Researcher: The target is a DUF507 domain-containing protein from unclassified Nitrospirota, or possibly one domain of it.

Target sequence: MLSEDEIRSLSKEMRRVLSDVRGLEFLRPVEEIEEKISSVLSQNMQEEIKLNAECDKIMDQYAGQIERGDADPHKLFSMIKRKLAREKGVVL

Starting minibinder: MSESTKEDLEEFVSLIKLPAAAIPEAAKRLRKLHQKNDSPRDGTWLFILLRLIIKEAAKKNGDEGKEAKELLRELKKILDERKKKKDDD

Folding the sequences together gives this model.
Amino acid sequence: MLSEDEIRSLSKEMRRVLSDVRGLEFLRPVEEIEEKISSVLSQNMQEEIKLNAECDKIMDQYAGQIERGDADPHKLFSMIKRKLAREKGVVL
Amino acid sequence: MSESTKEDLEEFVSLIKLPAAAIPEAAKRLRKLHQKNDSPRDGTWLFILLRLIIKEAAKKNGDEGKEAKELLRELKKILDERKKKKDDD
């Protein structure tokens, strides 16, 4: 999961990379461009947090299988999370 | 993708002017940034932003829009194959 510092750093790098593309123009100040990129990344991070909470609820349904050793909790969580992310359009 | 995230991405694309001729270079530079970063999440975000940029360019009619649609299909293939490899890990 991306931290606030990672989001800020990545937003600056993405804006810098795009500013070097010949023919691509920023129609707004660079600070506004960076802020918007940060907003997009932050929004998807919030969606991932909600996704993790939903995965935790689903894992409760498998508690008995996990206790019996019928299911690997790490592998099961990963599989559920990938399936939900695909259904909801969340980027992991 | 949530409706809120989709609106934010579309708003971002409205802040730039990206002719179809610039799309290959934009894709190349974002891909290099992805390779420089060691986190799969950072790379996936770069591809999402690039995909949205190409999608907005593909709304244009004529040769520019046709080229953008073709690049979008190619990028989608690459992203789907990359996600499949990560899921197998």
């Amino acid at each position: 999961m991306l931290s606030e510092d990672e989001i800020r750093s990545l937003s600056k790098e993405m804006r810098r990379v795009l500013s070097d593309v010949r023919g691509l123009e920023f129609l707004r100040p660079v600070e506004e461009i960076e802020e918007k990129i940060s907003s997009v990344l932050s929004q998807n991070m919030q969606e991932e947090i909600k996704l993790n909470a939903e995965c935790d609820k689903i894992m409760d349904q498998y508690a008995g299988q996990i206790e019996r050793g019928d299911a690997d909790p790490h592998k099961l969580f990963s599989m559920i999370k990938r399936k939900l992310a695909r259904e909801k359009g969340v980027v992991l | 993708m949530s409706e809120s995230t989709k609106e934010d991405l579309e708003e971002f694309v409205s802040l730039i002017k990206l002719p179809a001729a610039a799309i290959p270079e934009a894709a190349k530079r974002l891909r290099k940034l992805h390779q420089k970063n060691d986190s799969p999440r950072d790379g996936t975000w770069l591809f999402i932003l690039l995909r949205l940029i190409i999608k907005e360019a593909a709304k244009k009619n004529g040769d520019e829009g046709k080229e953008a649609k073709e690049l979008l299909r190619e990028l989608k293939k690459i992203l789907d194959e990359r996600k499949k490899k990560k899921d197998d890990d």

What is the site like?

Modeller: Its helices and loops offer a hydrophobic surface bordered by charged residues. The structures and binding effects described here may be plausible, but they are predictions, not measurements.

Researcher: What does D8L/L49F do? In binder helix 1, Asp8 forms a salt bridge with target Lys36 and a hydrogen bond with Ser39. Leu49, in helix 3, touches target Met14.

Modeller: The modelled interaction gets stronger, and this mutant becomes the parent sequence. Leu8 lies against target Ser39, Val40 and Gln43, while Phe49 spans target Met14 and Ile37. Added hydrophobic packing probably helps, though neither mutation can be credited alone.

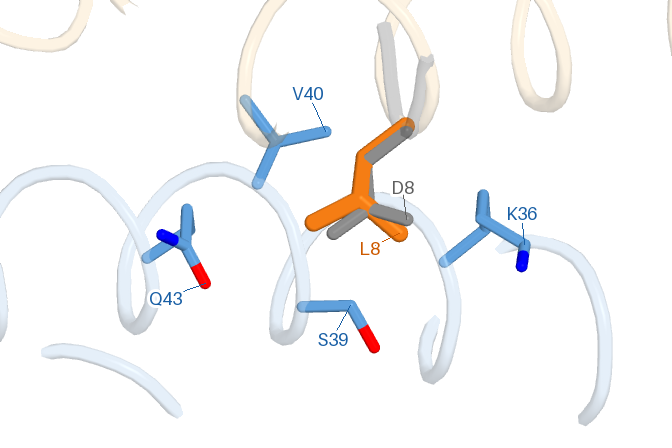
D8L, with the old side chain gray, the new one orange, and target Lys36, Ser39, Val40 and Gln43 blue. Dashes in these pictures mark polar contacts in a single prediction; the discussion ignores those that don't recur across predictions.

Researcher: And F12N/R41G? Phe12 rests on target Lys36 and Ile37, and Arg41, in helix 3, on target Met1.

Modeller: This is expected to be a far weaker binder, so the parent sequence stays. No reliable pose emerges to explain why; lost aromatic packing or a helix loosened by glycine could contribute.

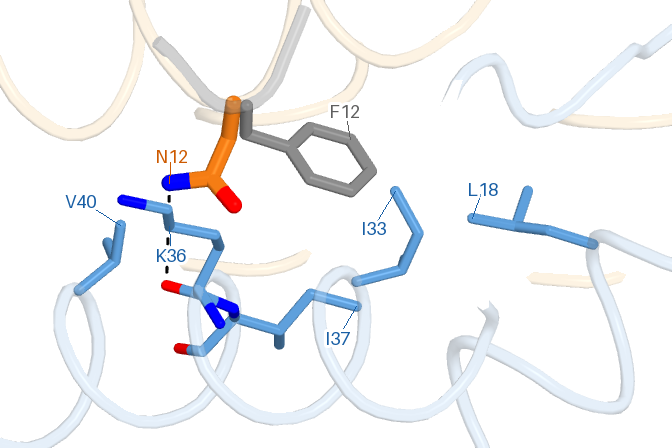
F12N with target Ile33, Lys36 and Ile37.

Researcher: What about L33M/T44S? Leu33, in helix 2, meets target Glu13, Met14 and Val17. Thr44 touches target Val91 and hydrogen-bonds to the backbone of Leu92.

Modeller: Predicted binding is about the same, and neither mutation is kept. Met33 adds target Leu10 while Ser44 loses the hydrogen bond, possibly an even trade.

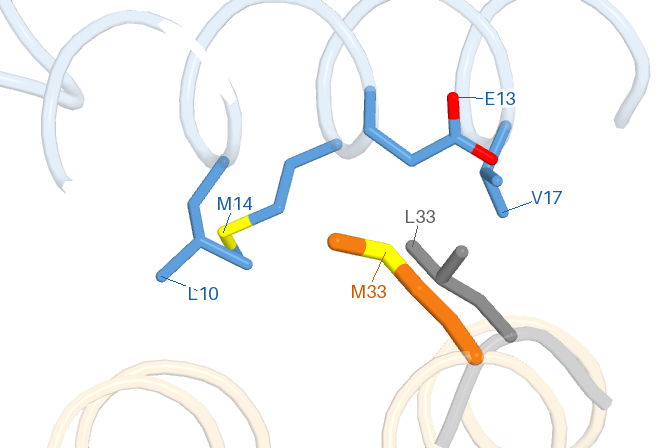
L33M with target Leu10, Glu13, Met14 and Val17.

Researcher: E56Q changes a helix 3 residue with no lasting target contact. Does it matter?

Modeller: The modelled interaction hardly changes, so Glu56 stays. Gln56 does not engage the target either.

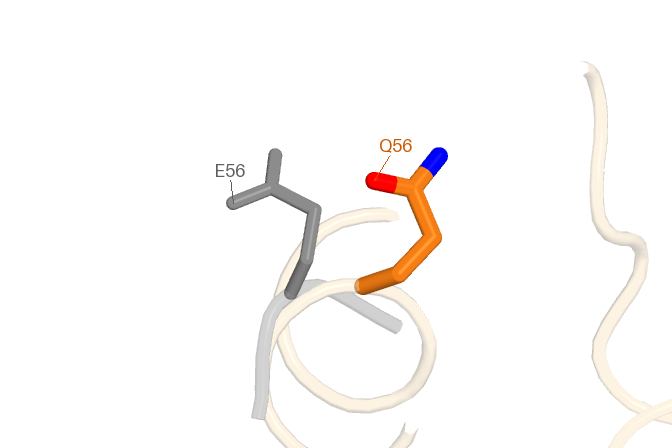
E56Q, with no target residue close enough to draw.

Researcher: How does R41Y fare, replacing the arginine against target Met1?

Modeller: It is expected to bind about as well and is not adopted. Tyr41 meets target Glu6 and Leu10 and hydrogen-bonds to Ser9, apparently a comparable set of contacts.

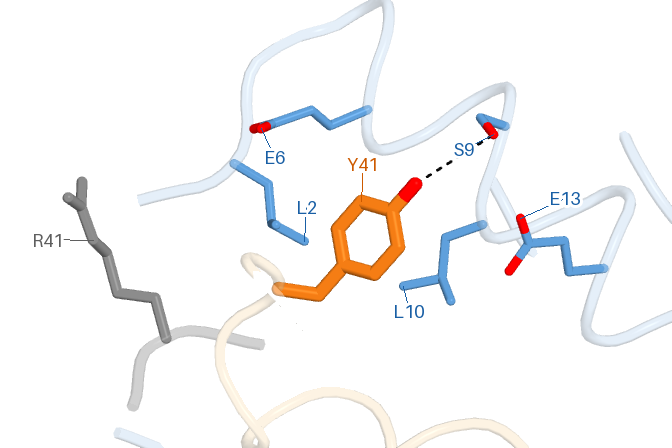
R41Y near target Glu6, Ser9 and Leu10, with the old binder laid onto the new pose.

Researcher: And E70D, in helix 4, where Glu70 has no steady target partner?

Modeller: Predicted binding holds level, and Glu70 stays. The shorter aspartate also sits outside the interface.

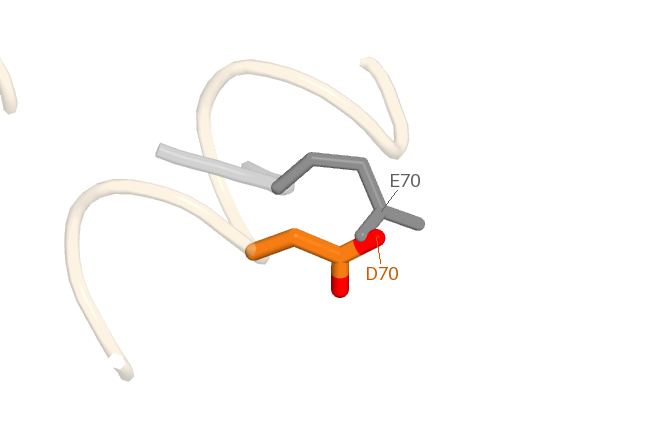
E70D, with no target residue nearby.

Researcher: What if the mutant is E11R/R41Y? Glu11 forms a salt bridge with target Lys36, and Arg41 touches target Met1.

Modeller: The modelled interaction is similar, leaving the parent sequence in place. Arg11 finds no stable partner, while Tyr41 contacts target Leu2, Glu6 and Leu10. That salt bridge may be dispensable.

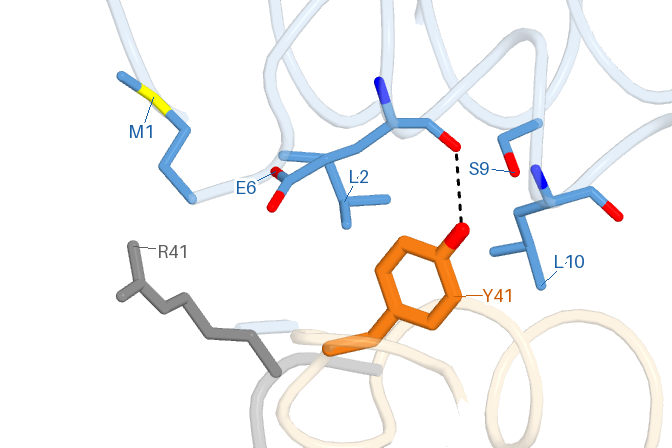
R41Y with target Leu2, Glu6 and Leu10.

Researcher: D42E lengthens a helix 3 side chain that only grazes target Leu10. What follows?

Modeller: This mutant is expected to be a stronger binder and becomes the parent sequence. Glu42 settles against target Leu10, so its extra methylene plausibly outweighs the nearby like charge of target Glu13.

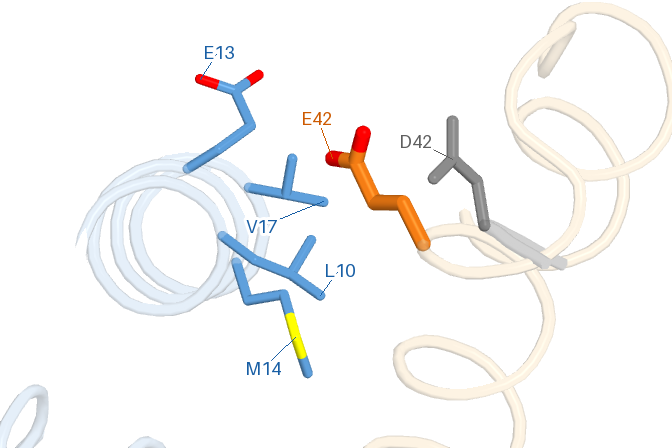
D42E near target Leu10 and Glu13, with the old binder laid onto the new pose.

Researcher: And E11S/L18W? Glu11 pairs with target Lys36, and Leu18, in the loop after helix 1, touches target Leu24.

Modeller: The modelled interaction gets stronger, and both mutations carry forward. Ser11 hydrogen-bonds to target Lys36. Trp18 lies on target Leu24, now joined by binder Pro19 and Ala22. A snugger loop may help, but the two effects are not separated.

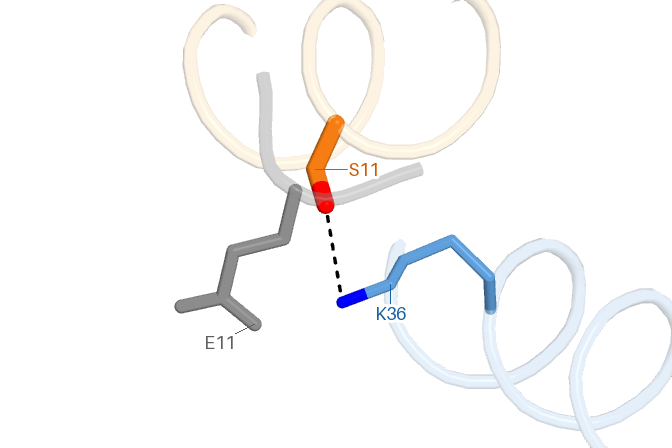
E11S with target Lys36.

Researcher: E25G/A26P changes two helix 2 residues that rest on target Val21. What happens?

Modeller: The modelled interaction gets much weaker, and the pair is dropped. Neither new residue holds the target, and binder Ala22 loses target Gly23 and Leu24. Glycine and proline both tend to destabilize helices, a likely cause.

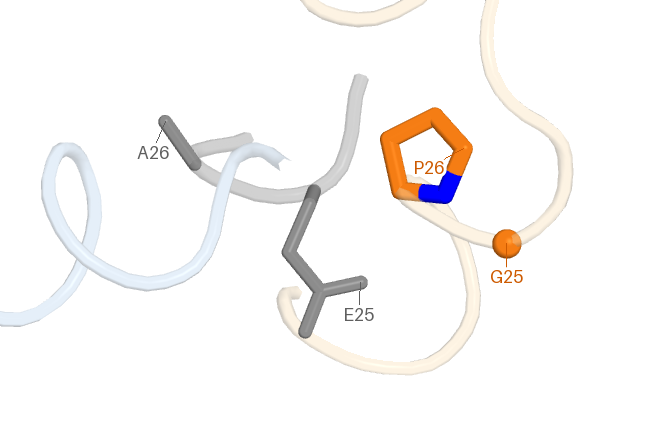
E25G/A26P, with the old binder laid onto the new pose and no target residue nearby.

Researcher: What of L30I/L46M? Leu30 contacts target Met14 and Val17, and Leu46 contacts target Leu10 and Met14.

Modeller: A weaker binder is expected, so both leucines stay. Met46 extends to target Glu13 and Val17, but Ile30 loses its hold. Beta-branched isoleucine may fit helix 2 poorly, though either mutation could be responsible.

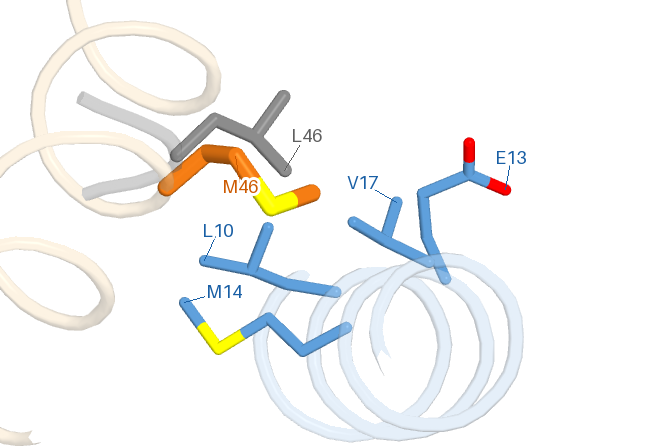
L46M with target Leu10, Glu13, Met14 and Val17.

Researcher: And T5S/W45N? Thr5 only brushes the target, while Trp45, in helix 3, lies across target Val40, Leu41, Asn44 and Val91.

Modeller: This mutant is expected to be a much weaker binder and is set aside. Ser5 hydrogen-bonds to target Glu47, but Asn45 scarcely reaches the surface. Losing the broad indole ring is the likelier cause.

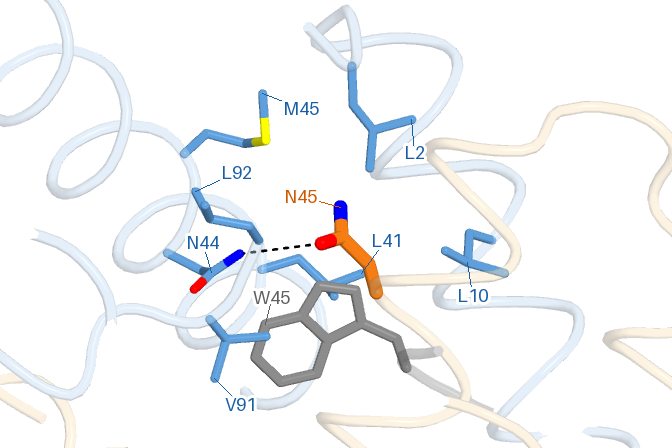
W45N with target Leu41, Asn44, Val91 and Leu92.

Researcher: How about F12Y/L33H? Phe12 sits against target Lys36 and Ile37, and Leu33 against target Glu13 and Met14.

Modeller: The modelled interaction gets far weaker, so neither is retained. Tyr12 keeps its partners and adds target Ile33, while His33 touches only target Val17. Both bring polar groups to a largely hydrophobic surface, where shedding water may be costly.

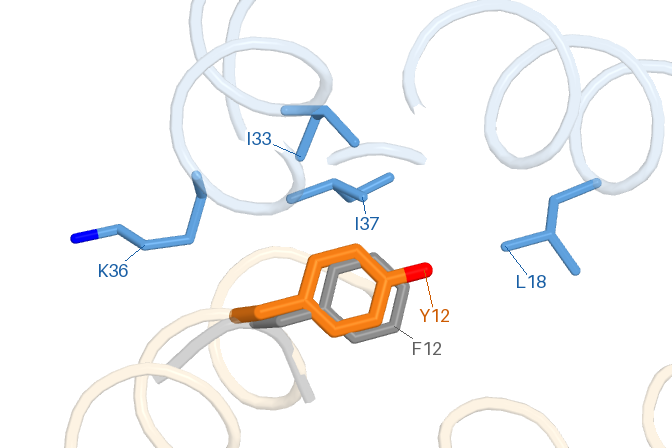
F12Y with target Leu18, Ile33, Lys36 and Ile37.

Researcher: What does L9W/R29L do? Leu9 touches target Val40. Arg29 lies along target Val17 and forms a salt bridge with Asp20.

Modeller: A far weaker binder is predicted, and the parent sequence stands. Trp9 merely skims target Val40, and Leu29 keeps only target Val17. The lost salt bridge, an ill-fitting tryptophan or both could explain it.

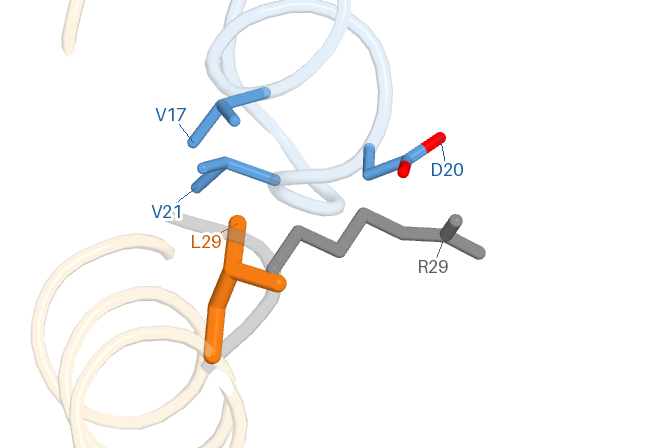
R29L with target Val17, Asp20 and Val21.

Researcher: And S14T/E42M? Ser14 grazes target Leu27, and Glu42 touches target Leu10 near the like-charged Glu6.

Modeller: Predicted binding barely moves, and neither is kept. Thr14 remains peripheral, while Met42 contacts target Glu6 and Leu10. Reach may matter more than charge at binder position 42.

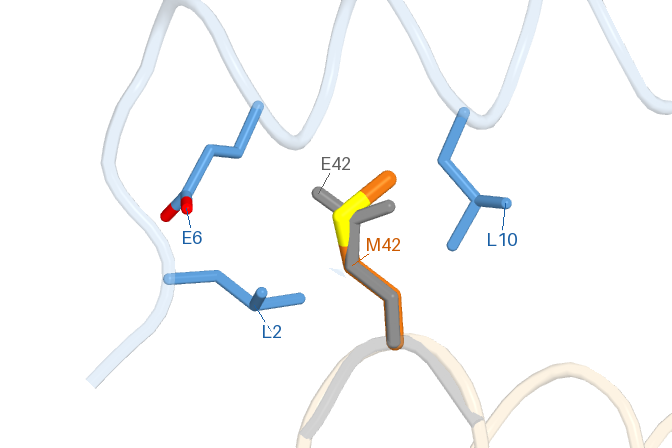
E42M with target Leu2, Glu6 and Leu10.

Researcher: What about M1H/L33F? Binder Met1 brushes target Gly89 and Val91, and Leu33 meets target Glu13 and Met14.

Modeller: The modelled interaction gets weaker, so this mutant is dropped. Phe33 adds target Leu10 and Val17, but His1 disengages, and binder Ser2 loses its hydrogen bonds as its neighbors form others. These mixed changes do not single out a cause.

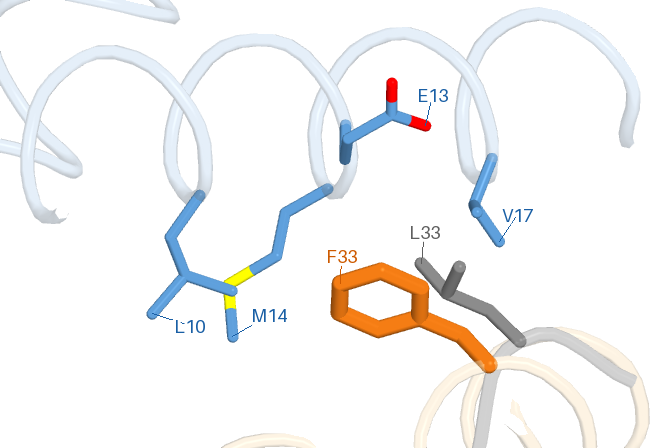
L33F with target Leu10, Glu13, Met14 and Val17.

Researcher: How does R41Y fare in the current parent sequence? Arg41 now touches target Leu2 and Leu92 and forms a salt bridge with target Glu48, near Lys81.

Modeller: Here it is expected to be a much weaker binder, and arginine stays. Tyr41 again meets target Glu6, Ser9 and Leu10, while binder Glu42 loses Leu10 and binder Arg29 loses its salt bridge. A once neutral mutation probably costs more because arginine now does more.

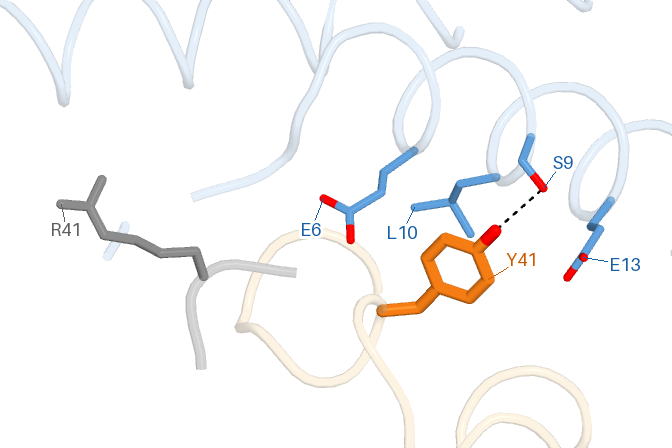
R41Y near target Glu6, Ser9 and Leu10, with the old binder laid onto the new pose.

Researcher: E3K reverses a helix 1 charge that has no steady target contact. Any effect?

Modeller: The modelled interaction is essentially unchanged, and Glu3 remains. Lys3 finds no lasting partner either.

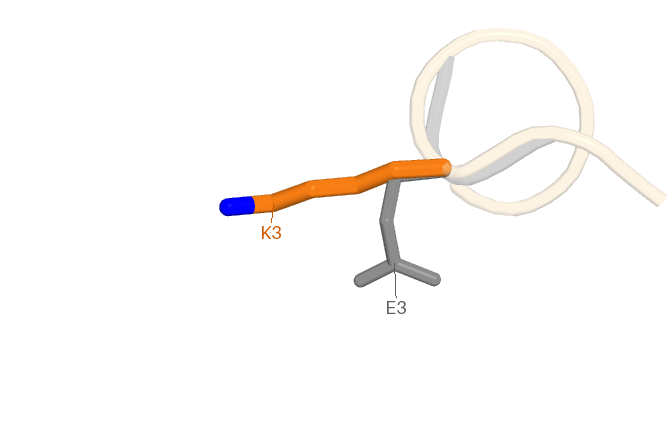
E3K, with no target residue nearby.

Researcher: And L9M/L15A? Leu9 touches target Val40. Leu15 contacts target Arg28, Ile33 and Lys36, and shares a backbone hydrogen bond with target Leu27.

Modeller: Expected binding is much the same, so neither is adopted. Met9 still meets target Val40, and Ala15 gives up only target Ile33. Its backbone bond survives, which may explain the tolerance.

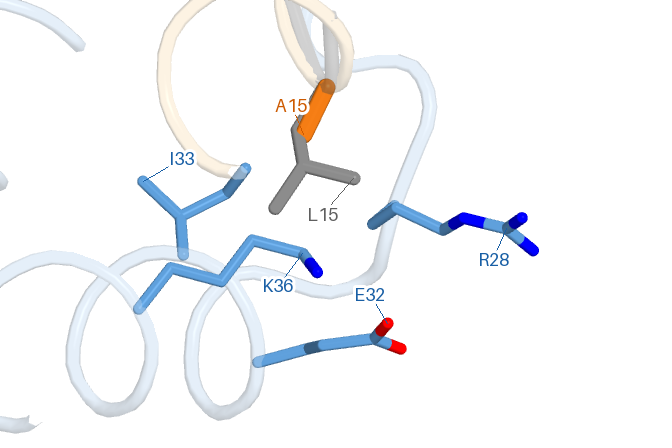
L15A with target Arg28, Ile33 and Lys36.

Researcher: Which design comes out best overall?

Modeller: The one carrying D8L/E11S/L18W/D42E/L49F. It is expected to be a far stronger binder than the start, with a confidently predicted interface.

Final sequence: MSESTKELLESFVSLIKWPAAAIPEAAKRLRKLHQKNDSPREGTWLFIFLRLIIKEAAKKNGDEGKEAKELLRELKKILDERKKKKDDD

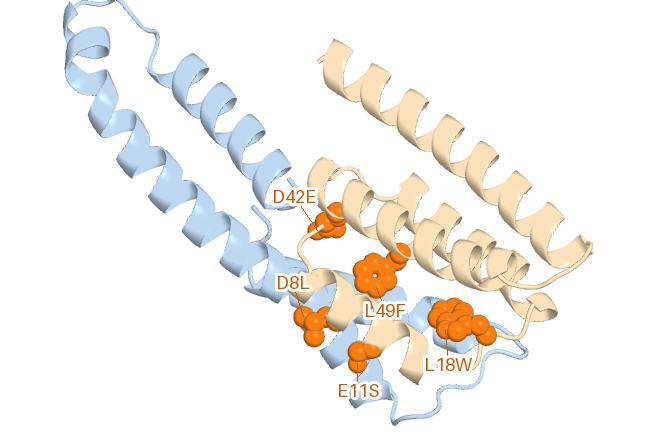
The final complex, with the target pale blue, the binder pale orange and side chains that differ from the start as orange spheres.

Researcher: What does this target want from a binder?

Modeller: The predictions favor a hydrophobic center: binder Leu8, Phe12, Trp45 and Phe49 over target Met14, Ile37, Val40 and Leu41, with leucines at binder positions 30 and 46, and leucine or methionine at 9 and 33. Around it, they favor Trp18 on target Leu24, Ser11 by target Lys36, a side chain at 42 long enough to reach target Leu10, and Arg29 and Arg41 paired with target Asp20 and Glu48. The binder's backbone at 15 and 17 also hydrogen-bonds to a target loop.

Much of this rests on paired mutations, so individual roles are inferred. With that caution, the predictions argue against polar groups in the center, glycine with proline in helix 2, bulky rings at binder positions 9 and 33, and replacing either arginine while it holds a salt bridge.